Mutating a minibinder against a cupin 2 conserved barrel domain protein

Target, cupin 2 conserved barrel domain protein: MEERYYDMKSLPSKEVAPGVKGKFAHSKEMTIAWWEIEKDALLKMHSHDHEQVVNVIEGTLQVIVGDRTWILTPGSVLVIPSGVPHEAKGVTSCRVIDAFYPVREDYKE

Starting minibinder: NNQNGNGPPSPEERARIEARLAEIAVRSRGLRALAKELRDAAEEGDEEAKRRLKEVRRELRALYAEHRALYQRLAQ

Co-folded model of the target and the binder:
Amino acid sequence: MEERYYDMKSLPSKEVAPGVKGKFAHSKEMTIAWWEIEKDALLKMHSHDHEQVVNVIEGTLQVIVGDRTWILTPGSVLVIPSGVPHEAKGVTSCRVIDAFYPVREDYKE
Amino acid sequence: NNQNGNGPPSPEERARIEARLAEIAVRSRGLRALAKELRDAAEEGDEEAKRRLKEVRRELRALYAEHRALYQRLAQ
Repeated sequence: MEERYYDMKSLPSKEVAPGVKGKFAHSKEMTIAWWEIEKDALLKMHSHDHEQVVNVIEGTLQVIVGDRTWILTPGSVLVIPSGVPHEAKGVTSCRVIDAFYPVREDYKE
Repeated sequence: NNQNGNGPPSPEERARIEARLAEIAVRSRGLRALAKELRDAAEEGDEEAKRRLKEVRRELRALYAEHRALYQRLAQ
């Protein structure tokens, strides 16, 4: 198995919800997602078995985890455990990098 | 009537939704394990593994979409 290189800027963008676009790089075990989230765009409450680490790079993102609300800004890191319901909304336009474990097969073709 | 999505789910509908969410969790875990097994063969060029892997991924997307809808129903 050789190393795998991605130029994330050159990847096609996929719109997963209105105003929420992602670019994805996959290793054998993990997925990295680069998100661009428009102001007021909403990724509605959901859960999945993947543990998720949310890293805000630019802008302000609201994340609700269970019954707790988090306001995240650049430098914020939020770890969302496997199976915990969460939702995300752009308070401003945002750039966010998520890490998922295990790999997000549902993001692949 | 709770069947058309007006008002909060009855205790009986809530129980059915929670049971379905548990089934989805088990099924999605199994499908991810199957995808992991198929990936090596698909990377080596096995066309049947590639076809099966696409089917597994499609089903996972459908299960996650159903999961989101059920959560939205619980929020009513």

All structures and effects on binding described here were predicted by computation, not measured.

1. L60F sharply lowered predicted affinity relative to the starting design. Leu60, on the binder's second helix, had only grazed target Glu105 and Asp106, and the mutant could not be placed reliably on the target. The larger ring may not have fitted there.

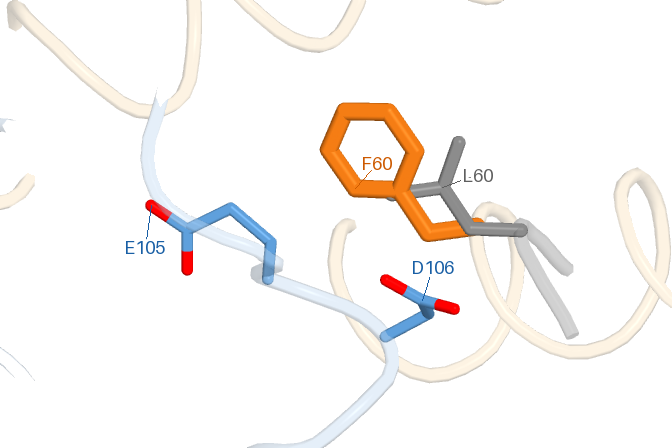
L60F near target Glu105 and Asp106, with the old side chain gray, the new one orange and target residues blue. Only one of the repeated predictions is pictured each time, with dashes for its possible hydrogen bonds; some don't hold up in repeat predictions, and the text doesn't count them.

2. R32T/R68P raised predicted affinity greatly, and this mutant became the best design so far. On the binder's first helix, Arg32 had formed a salt bridge with target Asp49, whereas Thr32 just brushed target Pro102. On the second, Arg68 had rested against target His46, whereas Pro68 met target Lys44. Binder Arg61 and His67 gained hydrogen bonds to the target backbone at Asp106 and Ser47, respectively. Shorter side chains may have let the helices settle differently, but neither mutation was tested alone.

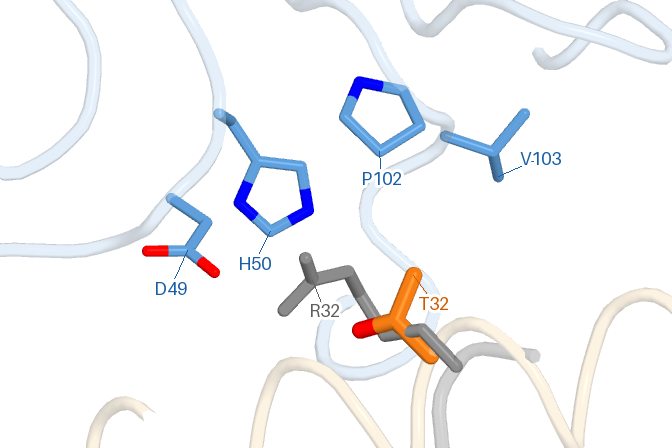
R32T with target Asp49, His50, Pro102 and Val103.

3. With L53F, predicted affinity fell far below the best design so far. Binder Leu53, on the second helix, had scarcely reached target Glu105, while Phe53 lay against target Lys108. The ring probably disturbed its neighbours: binder Arg39 lost its hydrogen bond to the backbone of target Lys28, and binder Arg57 shifted its packing from target Glu105 to Asp106.

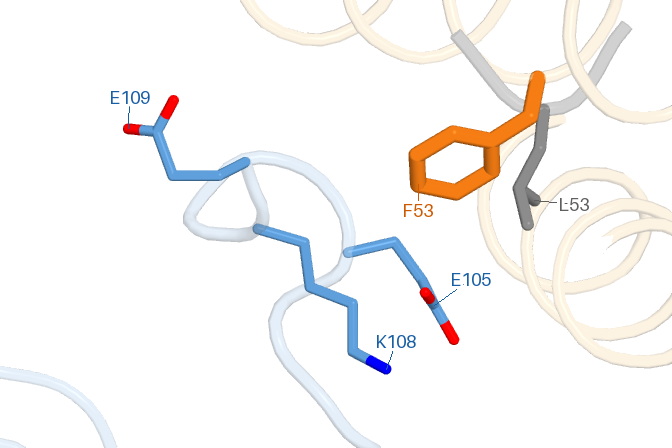
L53F beside target Glu105, Lys108 and Glu109.

4. R29H/R57H brought a large fall in predicted affinity. Binder Arg29, on the first helix, had formed a salt bridge with target Asp49, and binder Arg57, on the second, another with target Glu105. The histidines hydrogen-bonded to the same partners, but a shorter, mostly neutral side chain probably suited these acids less well.

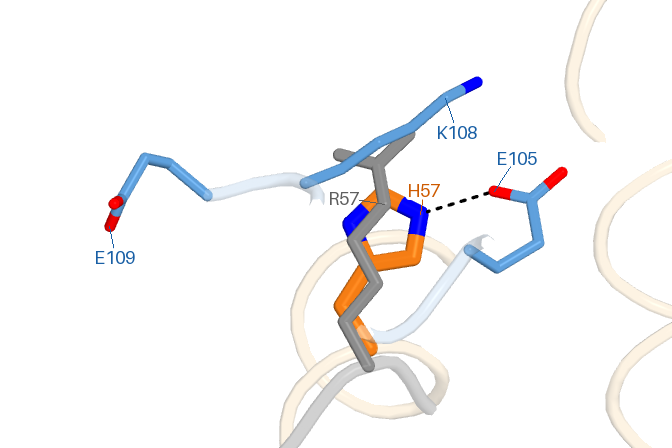
R57H with target Glu105, Lys108 and Glu109.

5. P68V lowered predicted affinity. Valine touched target Lys44 as proline had, and the few contact changes elsewhere offered no clear explanation. Proline's constraint on the binder backbone may have mattered.

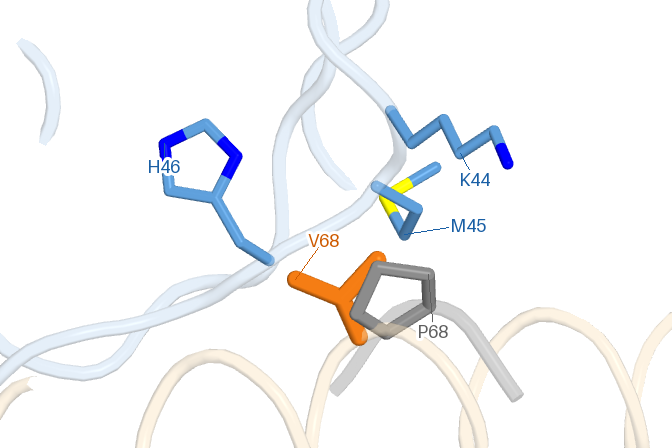
P68V near target Lys44, Met45 and His46.

6. For A35K/H67V, predicted affinity dropped steeply, and no reliable bound arrangement emerged. Binder Ala35, on the first helix, had sat against target Glu105. Binder His67, on the second, had contacted target His46 and hydrogen-bonded to the backbone of target Ser47. Lysine may have crowded the first site, or valine removed a useful polar contact at the second.

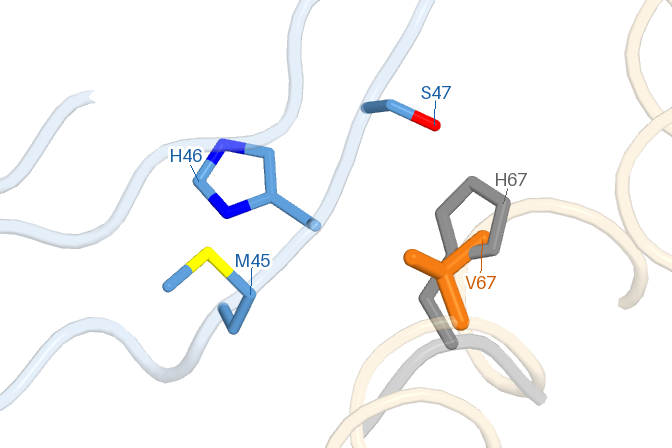
H67V, overlaid on the earlier design's pose, with target Met45, His46 and Ser47.

7. K54S/Y71W cut predicted affinity by a large margin. Both positions lay on the binder's second helix, where residue 54 only skimmed target Glu109 before and after. Trp71 kept tyrosine's packing against target Met45, His46 and Pro85 but lost the contact and hydrogen bond with Ser47. This suggested a role for the tyrosine hydroxyl, although Y71W was not tested separately.

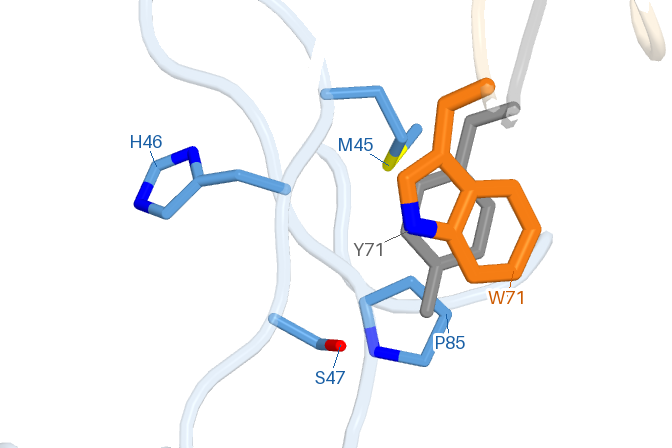
Y71W among target Met45, His46, Ser47 and Pro85.

8. Y64M left predicted affinity about the same and was not kept. Binder Tyr64, on the second helix, had lain against target His48 and Asp106, and methionine lay against His46 and His48 instead. A flexible nonpolar side chain apparently could stand in for the ring.

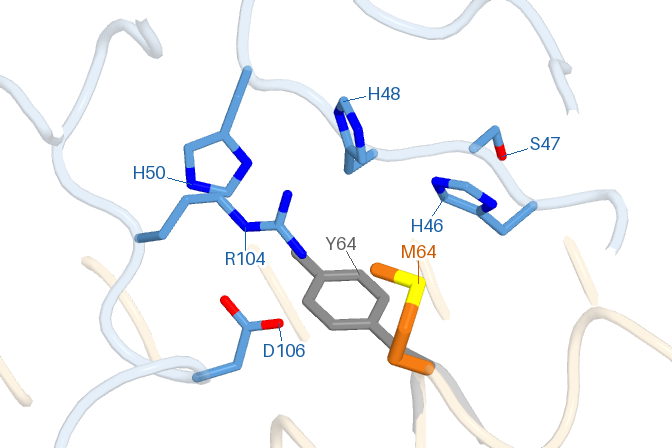
Y64M with target His46, His48, His50 and Asp106.

9. Under R29N/R57Q, predicted affinity fell heavily. Binder Asn29 hardly reached target Asp49, while binder Gln57 hydrogen-bonded to target Glu105 and still packed against it and Lys108. As in mutant 4, both salt bridges were gone, and neutral polar groups seemed a poor substitute.

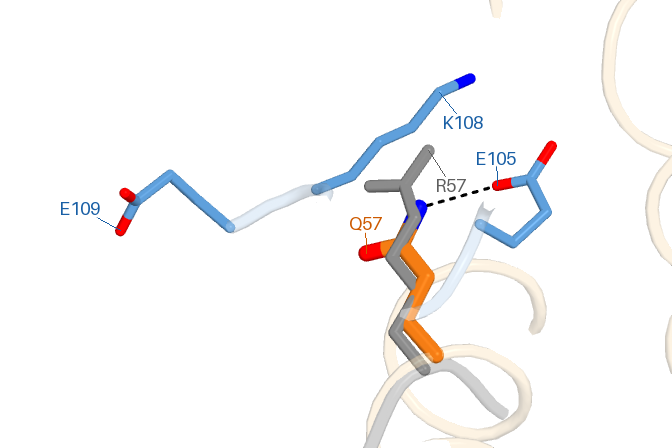
R57Q beside target Glu105, Lys108 and Glu109.

10. R57H alone reduced predicted affinity. Histidine preserved the packing against target Glu105 and Lys108, but traded the Glu105 salt bridge for a hydrogen bond and lost a bond to the target backbone at Glu109. The fall was smaller than in mutant 4, implying that R29H had added to that loss.

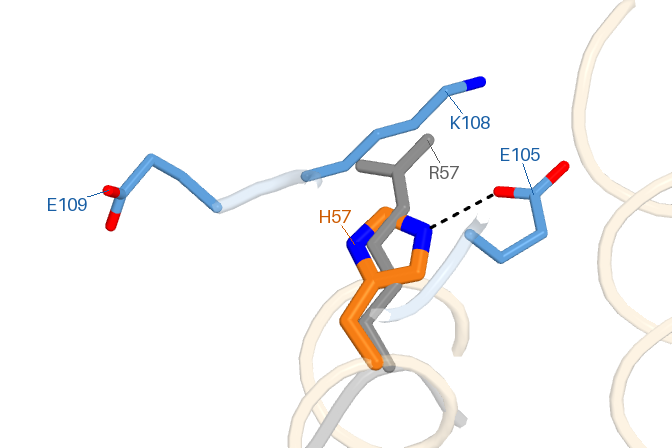
R57H near target Glu105, Lys108 and Glu109.

11. After R29K, predicted affinity held roughly steady, and the binder kept Arg29. Lysine still leaned on target Asp49, though without the salt bridge. A long, positive side chain near this acid may have been enough.

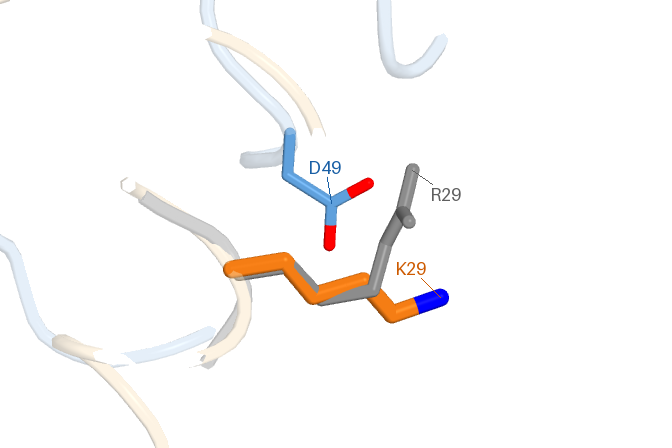
R29K next to target Asp49.

12. R61H caused a fall in predicted affinity. From the binder's second helix, Arg61 had packed against target Asp106 and hydrogen-bonded to the target backbone at Asp106 and Lys108. Histidine made only glancing contact with target Asp106 and Glu109. It was probably too short to reach the backbone, a cost that seemed to outweigh removing a positive charge near target Lys14.

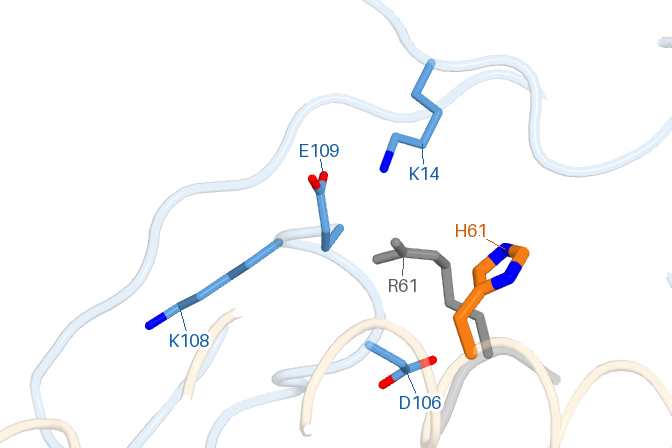
R61H with target Lys14, Asp106, Lys108 and Glu109.

13. E43Q made little difference to predicted affinity and was set aside. Binder Glu43, on the first helix, had formed a salt bridge with target Arg4, while glutamine found no lasting partner. That bridge appeared dispensable.

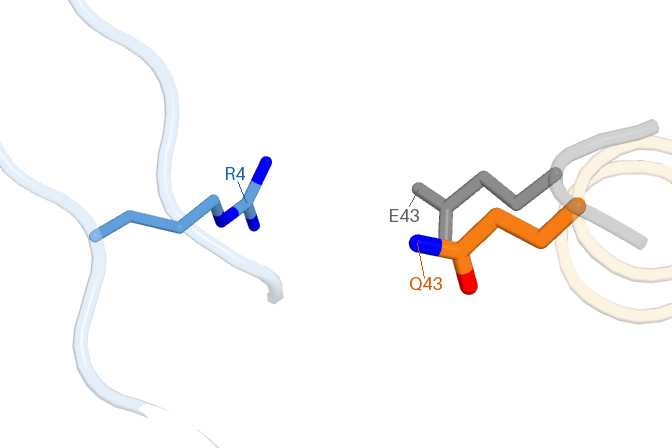
E43Q near target Arg4.

14. With H67D, predicted affinity rose, and the mutation joined R32T/R68P in the best design so far. Binder Asp67 retained the packing against target His46 and Ser47 and the bond to the Ser47 backbone, and added a hydrogen bond to that serine's side chain. A carboxylate can accept bonds from both an amide and a hydroxyl, which plausibly explained the gain. Nearby, binder Tyr64 picked up target His50, and binder Pro68 moved from target Lys44 to His46.

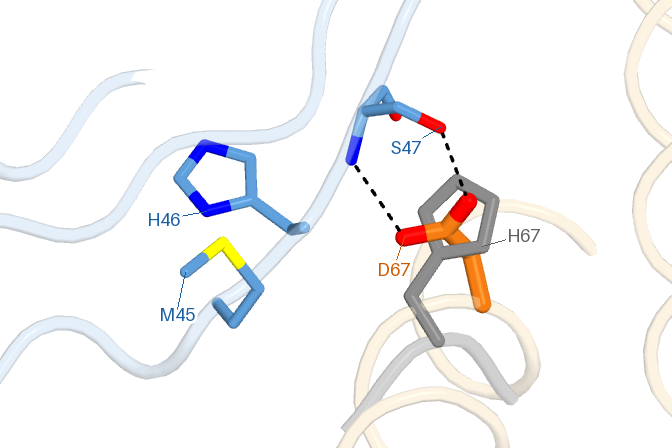
H67D beside target Met45, His46 and Ser47.

15. R57D sent predicted affinity far below that of the new best design so far. The binder lost this position's salt bridge with target Glu105 and its packing against Glu105 and Lys108. Aspartate also placed a negative charge beside that glutamate, so repulsion probably compounded the loss.

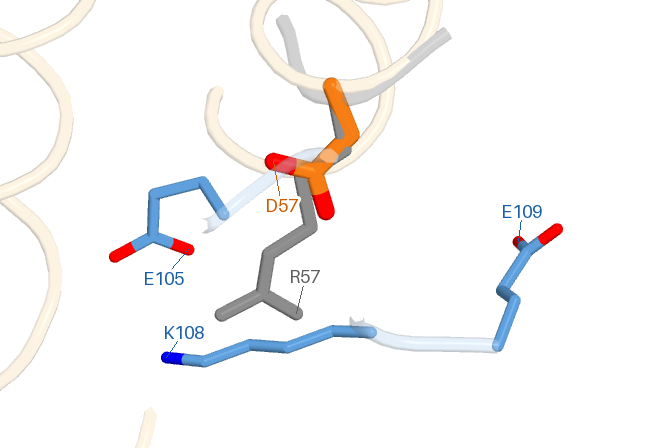
R57D with target Glu105, Lys108 and Glu109.

16. T32Y/D67L lowered predicted affinity. Binder Thr32 had rested on target Pro102, whereas tyrosine hydrogen-bonded to target His50, Asp106 and the Glu105 backbone. Binder Leu67 stayed against target His46 and Ser47 but could not hydrogen-bond to the serine, and binder Lys36 lost its salt bridge with target Glu29. The new contacts apparently did not offset these losses, though the two mutations' effects could not be separated.

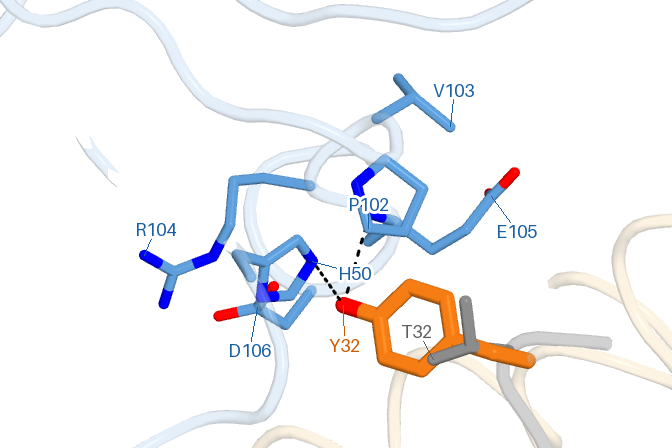
T32Y among target His50, Pro102, Glu105 and Asp106.

17. For R61L, predicted affinity declined. Leucine only grazed target Asp106 and Glu109, giving up arginine's packing against Asp106 and its hydrogen bond to the target backbone at Lys108. Together with R61H, this pointed to a need for a long hydrogen-bond donor.

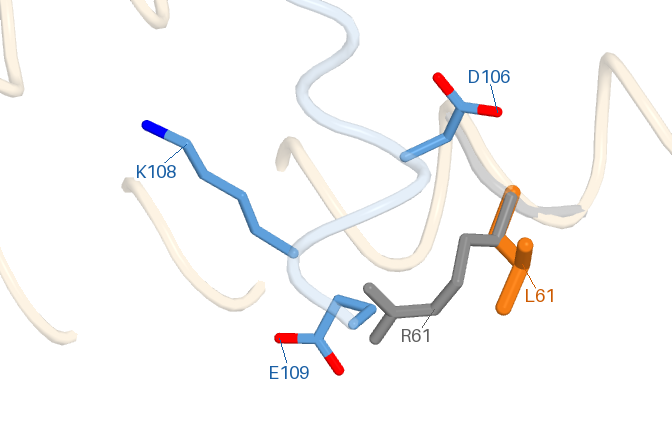
R61L near target Asp106, Lys108 and Glu109.

18. A33P left predicted affinity essentially unchanged and was not carried forward. Neither residue at this position on the binder's first helix made lasting contact with the target. Binder Thr32 gained a hydrogen bond to target Asp49 while binder Tyr71 lost its bond to target Ser47, changes that may have cancelled.

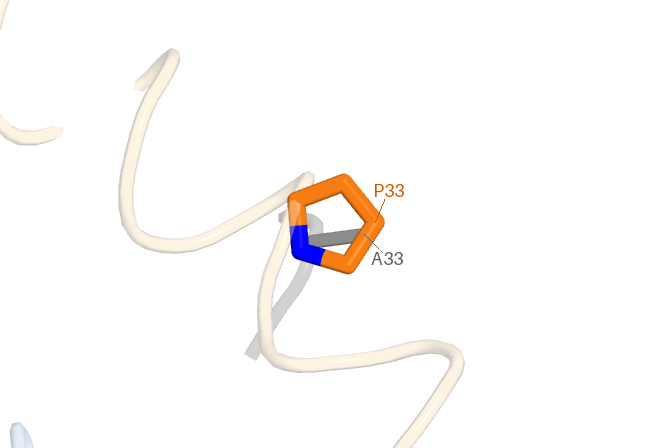
A33P, with no target residue close enough to be drawn.

The best design overall was mutant 14, carrying R32T/H67D/R68P, with a confidently modelled interface and predicted affinity far above the start.

Final sequence: NNQNGNGPPSPEERARIEARLAEIAVRSRGLTALAKELRDAAEEGDEEAKRRLKEVRRELRALYAEDPALYQRLAQ

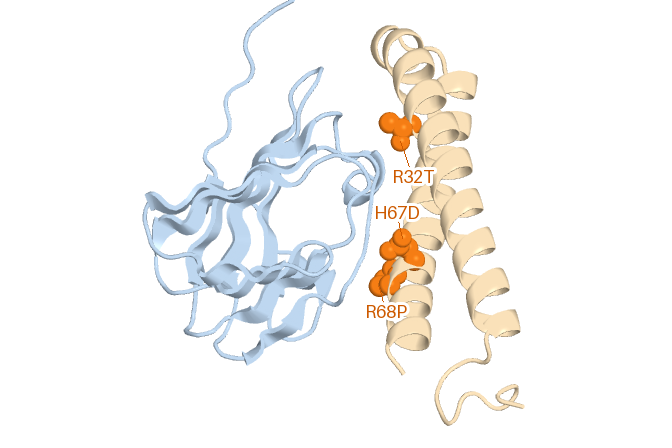
The whole final complex, with the target pale blue, the binder pale orange and side chains that differ from the start as orange spheres.

The predictions favored a binder that engaged two stretches of the target, Met45 to His50 and Pro102 to Lys108. Their acidic residues were best met by long, positive binder side chains: Arg57 at target Glu105, Arg61 at target Asp106 and the nearby backbone, and arginine or lysine at position 29 beside target Asp49. Around target His46 and Ser47, the predictions favored hydrogen bonding from binder Asp67 and Tyr71, with proline preferred to valine at 68. Binder Thr32 and Pro68 were favored as a pair over the original arginines. Binder position 64 accepted tyrosine or methionine, and positions 33 and 43 tolerated the changes tried.

The predictions disfavored phenylalanine in place of binder Leu53 or Leu60, shorter side chains at 57 or 61, and especially an acid at 57. Nonpolar residues at 67, tryptophan at 71 and lysine at 35 also looked best avoided, although each was seen only in a double mutant.